Designing a minibinder against a bacterial OsmC-like protein

An exposed strand edge offers backbone hydrogen bonds, but the side chains around it, a mix of greasy and charged, also need suitable partners. That was the problem posed by this bacterial OsmC-like protein, where such an edge lay beside a helical surface. All structures and binding effects described here were computed, not measured.

Target sequence: MARRLKVPLEKVRARVVGRFWSEGSALAGTLQTGCDGFDLELEVESPAPPEEIARLVRLASAGCYVEQALAHATPVRTRVILNGDPLDR

Starting 87-residue binder: NKRQRKTIEVEVELIPIPGTDLWNMRIRIRITGEDKTKVVPIPYPGGDEELVVEPDEWAELEVVIPPEGVNIRELAKRYLLRARAAN

The binder's first strand paired with the target's strand from V12 to S22, while its helix lay across target V16, F20, F38 and the helical stretch around E67. Every mutation below was in the binder, and each round was built on the best design so far.

Round 1 combined R3→H, R5→G, K6→R and L80→M. R3 had formed a salt bridge with target E23, and L80 had packed on target V16, V17, F20 and F38. Set against the starting design, the variant was predicted to bind worse and was dropped. Methionine kept leucine's contacts, but histidine lost the salt bridge, one possible cost.

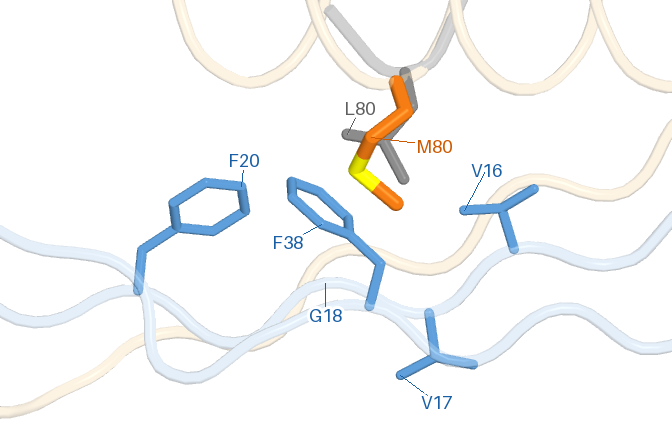
L80→M beside target V16, V17, G18, F20 and F38, with the old side chain gray, the new one orange and target residues blue. The close-ups each come from a single predicted structure, whose polar contacts are dashed; the description keeps to bonds found in a majority of the models.

Round 2 made K6→I, P67→L and R73→L. Helix residue R73 had touched target L40 and S61, hydrogen-bonded to the V57 backbone and paired with E67. The predicted effect was favorable, and this became the best design so far. L73 gave up the polar bonds but added packing on target L42 and A60, suggesting that this pocket preferred a nonpolar occupant.

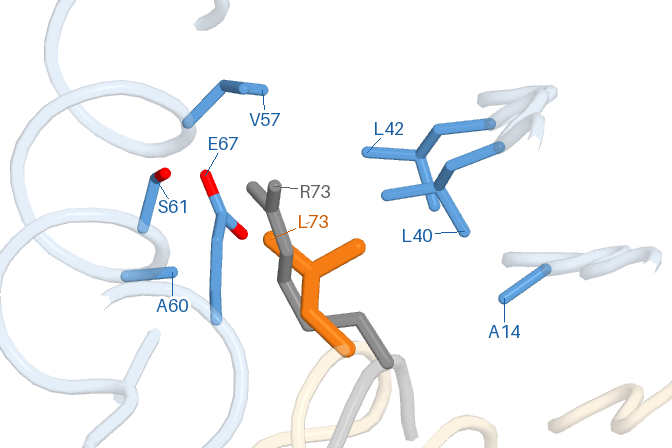
R73→L among target L40, L42, V57, A60, S61 and E67.

Round 3 tried L73→I and K77→L. L73 sat in that pocket, while K77 touched target C64 and V66 and formed a salt bridge with E67. The variant showed a computed gain in affinity and was carried forward. I73 additionally reached target C64 and E67, and L77 packed on V16, V66 and E67. Nonpolar packing apparently outweighed the salt bridge, though neither mutation was tested alone.

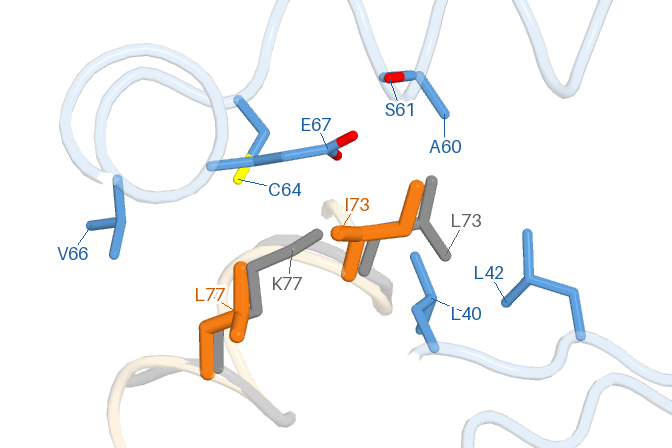
L73→I and K77→L near target L40, L42, A60, S61, C64, V66 and E67.

Round 4 paired R78→K with L80→Q. R78 had grazed target V66, and L80 had covered the patch around target V16, F20 and F38. The changes yielded a binder predicted to be about equivalent, so they were not kept. K78 packed on V66, and Q80 hydrogen-bonded to the V16 backbone, perhaps offsetting its reduced packing.

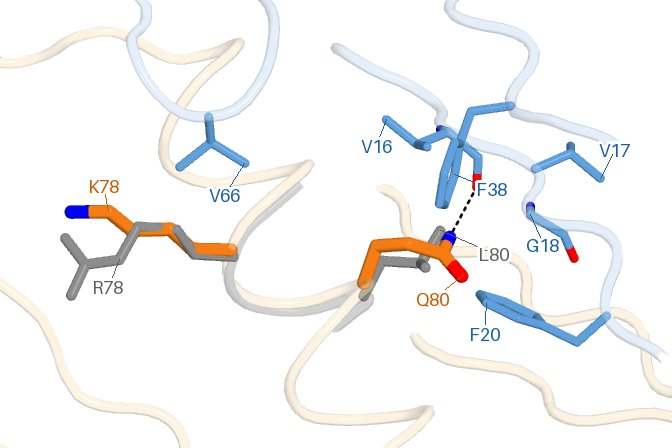
L80→Q and R78→K with target V16, F20, F38 and V66.

Round 5 introduced V12→I, E74→P and L81→I. V12 had paired backbones with target A14, E74 had touched target C64, and L81 target F38. Modelled binding was inferior to that of the best design so far. I81 lost its contact, and proline, lacking a backbone NH, may have strained the helix.

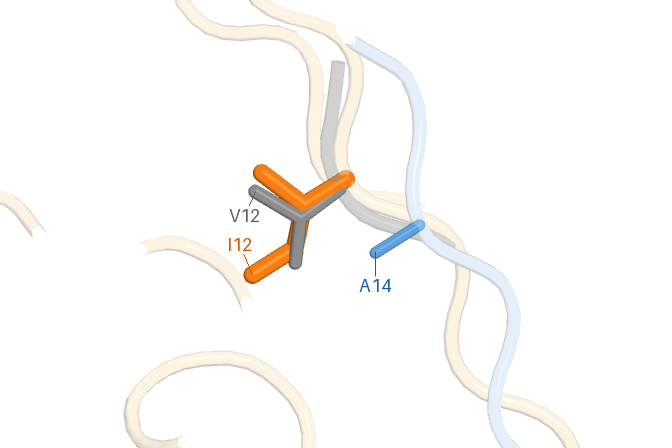
V12→I opposite target A14.

Round 6 made E11→A, V70→I and L80→F. E11 had rested on target R13, V70 had brushed target M1, and L80 occupied its nonpolar patch. The computed effect on binding was unfavorable. A11 touched target R15 instead, and F80 lost target V17, so the larger ring brought no wider coverage.

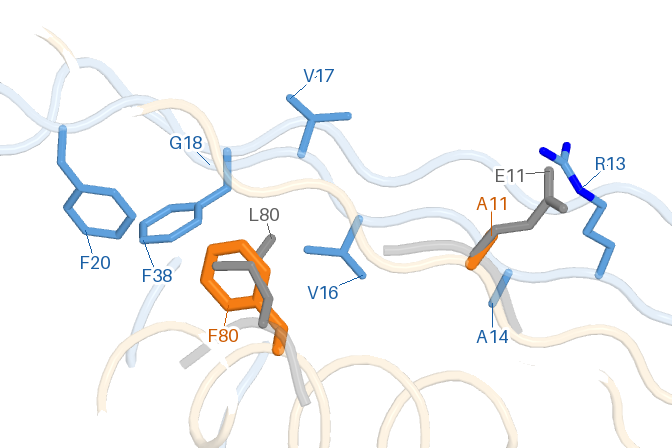
L80→F and E11→A with target R13, V16, V17, F20 and F38.

Round 7 restored the original charges with I73→R and L77→K. I73 had filled the pocket by target L40 and L42, and L77 had packed on target V16, V66 and E67. The variant showed a predicted loss in affinity. Both salt bridges to target E67 returned, while contacts with A60, C64 and V66 disappeared. The ion pairs probably could not repay the cost of stripping water from these charges.

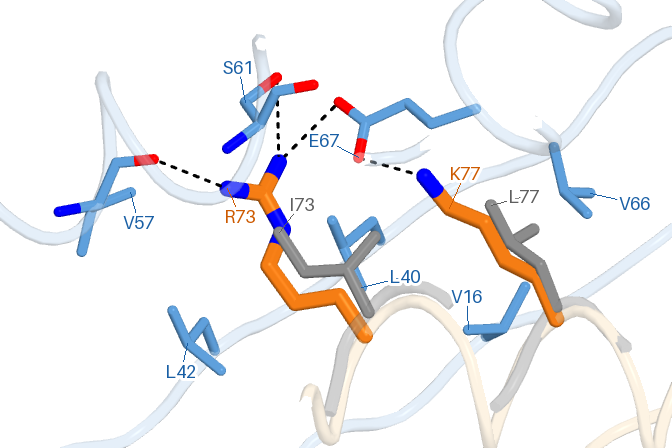
I73→R and L77→K near target L40, L42, V57, V66 and E67.

Round 8 tried L14→V, I15→L and E74→D. L14 had paired backbones with target V12, I15 had touched target K11, and E74 target C64. The resulting binder was modelled as roughly equivalent and was set aside. All these contacts survived, as suits conservative swaps, although binder I72 lost its packing on the target strand.

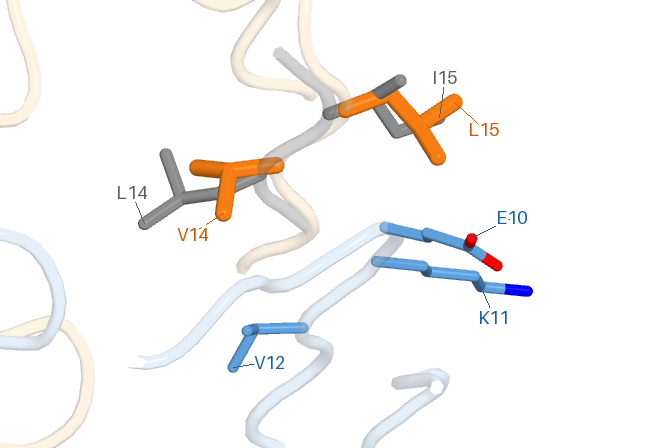
L14→V and I15→L beside target E10, K11 and V12.

Round 9 combined N1→Q, G69→D and E74→P. Of the old residues, only E74 had steadily touched the target, at C64. Binding was predicted to be inferior, even though D69 gained a salt bridge with target R4 and P74 still touched C64. Proline in the helix was again a suspect, as was losing a flexible loop glycine.

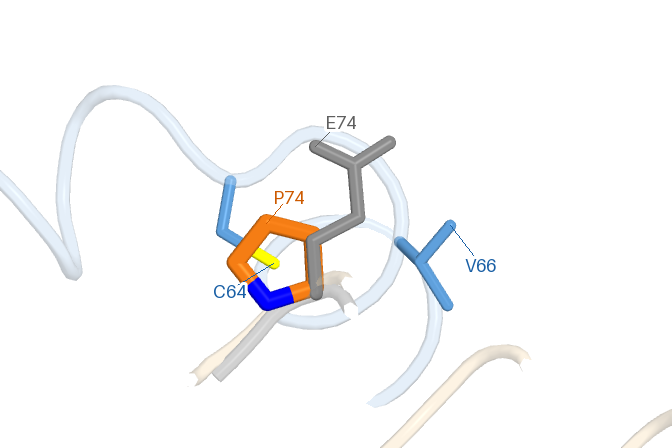
E74→P near target C64 and V66.

Round 10 made I8→A, L80→F and R84→Y, at residues that had all packed on target F20. The modelled effect was unfavorable. A8 kept its backbone bond to target G18 but lost F20, while F80 again missed target V17 and Y84 added no new partner. The aromatic rings may have fitted this patch poorly.

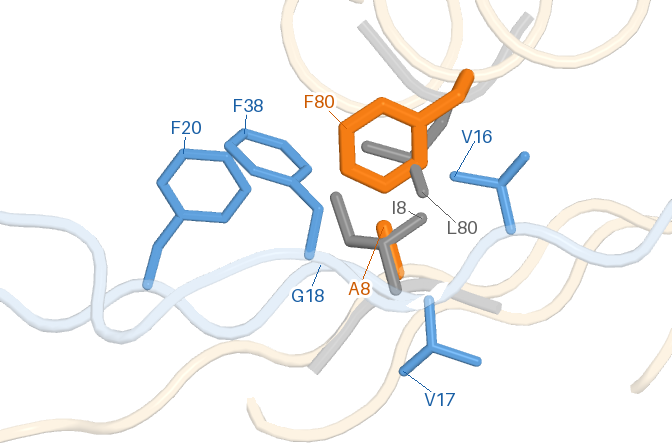
L80→F and I8→A around target V16, V17, G18, F20 and F38.

Round 11 introduced N1→Q, R5→D, L77→F and R84→Q. R5 had grazed target D36, L77 had packed around target V66, and R84 on target F20. Computed affinity was essentially unchanged, and the variant was not kept. F77 additionally reached target F38 and L70, but D5 put like charge near D36, so the effects may have cancelled. Binder R3 switched its salt bridge from target E23 to D36.

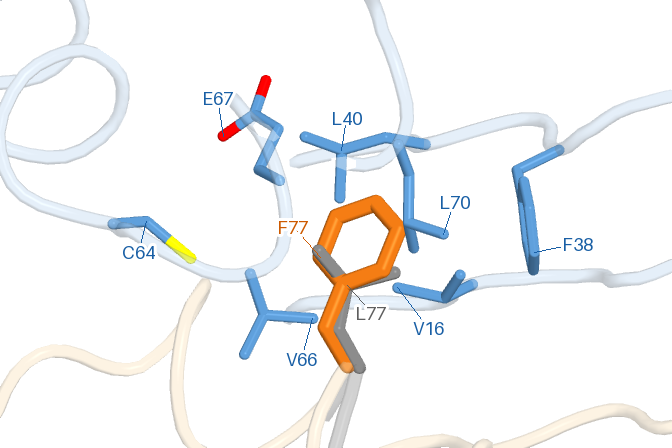
L77→F among target V16, F38, V66, E67 and L70.

Round 12 tried R3→N, E13→A, E74→W and L80→E. R3 had formed a salt bridge with target E23, and E13 with target K11 and R13, while E74 touched target C64 and L80 its usual patch. These mutations yielded a binder predicted to be looser. Those salt bridges vanished, and E80, despite bonding to the target G18 backbone, put a charge on a greasy surface. Either change could have hurt.

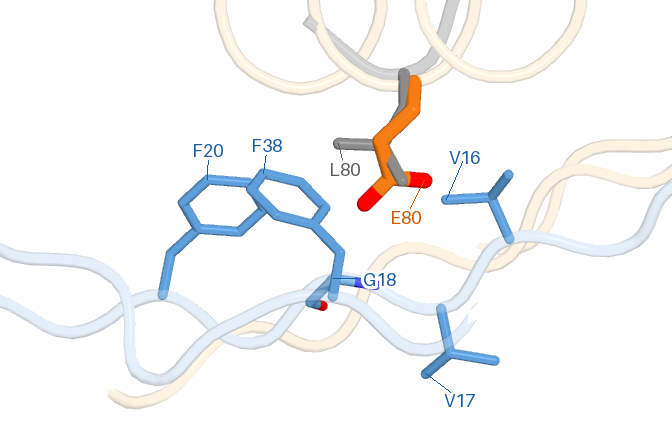
L80→E against target V16, V17, G18, F20 and F38.

Round 13 paired I72→M with L80→I. I72 had packed on target V12, R13 and A14, and L80 had spanned target V16 to F20 and F38. Against the best design so far, modelled binding was inferior. M72 kept its partners, but I80 lost target G18 and F20, suggesting that shape mattered here as well as greasiness.

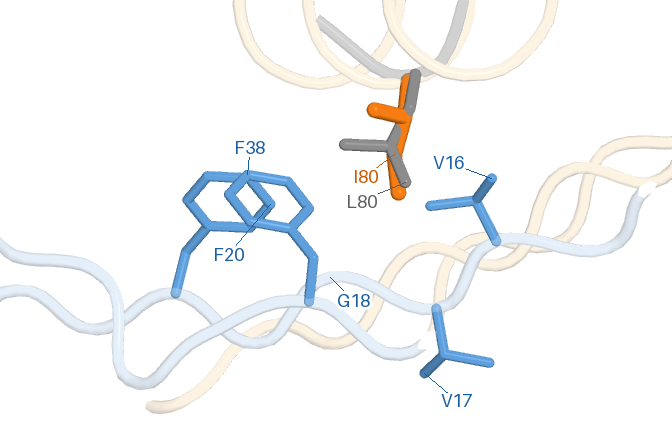
L80→I beside target V16, V17, G18, F20 and F38.

Round 14 made R5→D, N71→D and E74→V. R5 had skimmed the target strand, N71 had hydrogen-bonded to the target A60 backbone, and E74 had touched target C64. The predicted effect was unfavorable. V74 barely reached C64, and D71 lost the hydrogen bond, plausibly because aspartate lacks asparagine's donor group.

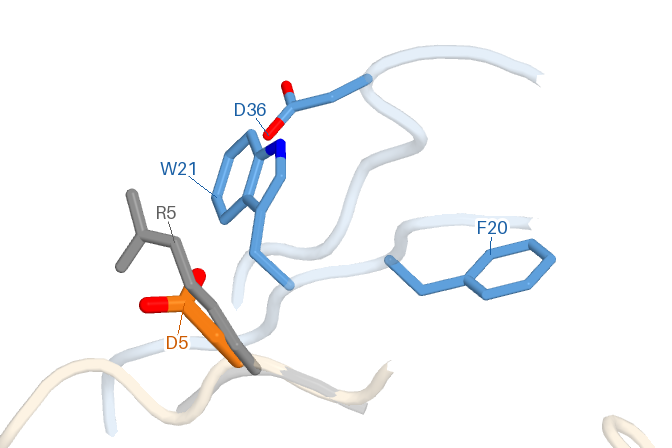
R5→D near target F20, W21 and D36.

Round 15 combined I6→K, I8→T, L67→P and R78→T. I6 and I8 had paired backbones with target F20 and G18, and I8 also packed on F20. L67 had no steady contact, and R78 grazed target V66. The variant showed a computed gain in affinity and became the best design so far. The backbone bonds persisted, and K6 took over the packing on F20 from position 8. These contacts did not clearly explain the gain.

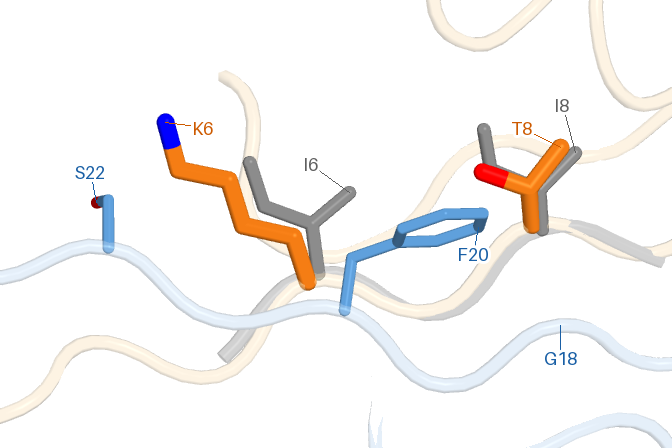
I6→K and I8→T along target G18, F20 and S22.

Round 16 tried R3→K, P16→F and R84→W. R3 had engaged target W21 and E23, P16 target E10, and R84 target F20. The changes yielded a binder predicted to be far looser, and it was discarded. The binder shifted, K3 left the target, and binder Q4 and K6 lost their backbone bonds. F16 now paired with target V12, suggesting a disturbed strand alignment, though no single mutation could be blamed.

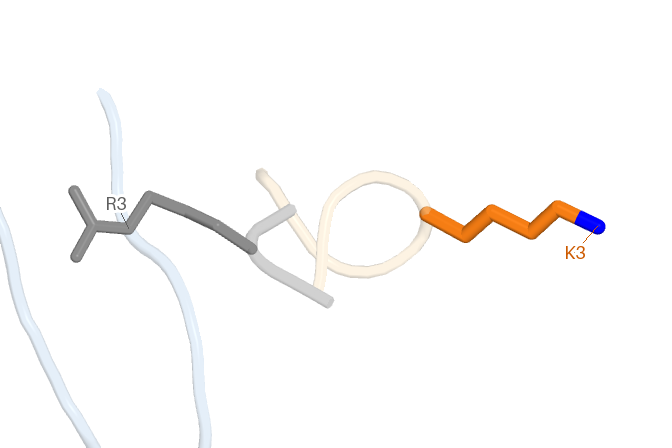
R3→K, with the old binder laid onto the new pose and no target residue close enough to draw.

The best design overall came from round 15. It carried I8→T, R73→I, K77→L and R78→T, positions 6 and 67 having reverted. It was predicted to bind far better than the start, with a confidently modelled interface.

Final sequence: NKRQRKTTEVEVELIPIPGTDLWNMRIRIRITGEDKTKVVPIPYPGGDEELVVEPDEWAELEVVIPPEGVNIIELALTYLLRARAAN

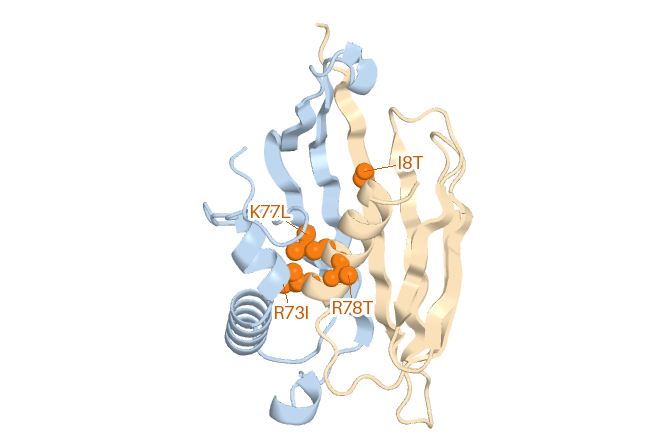
The whole final complex, with the target pale blue, the binder pale orange and side chains that differ from the start as orange spheres.

The predictions favor a binder whose even-numbered residues from 4 to 14 pair backbones with the target strand. Alongside them, the best design held binder R3 against target E23, and binder E9, E11 and E13 against target R15, R13 and K11. On the binder helix, the predictions favor isoleucine at 73 for the target's L40 and L42 pocket, and leucine or possibly phenylalanine at 77 near target V66. Leucine at 80 suited the target's V16, F20 and F38 patch, where only glutamine appeared in a variant that held level, and asparagine at 71 supplied a donor for the target A60 backbone.

Charges at 73 and 77 look best avoided, despite the nearby target E67. With less certainty, because they came with other mutations, so do proline at 74, glutamate at 80, aromatic rings at 80 or 84, and replacements for binder R3 or P16.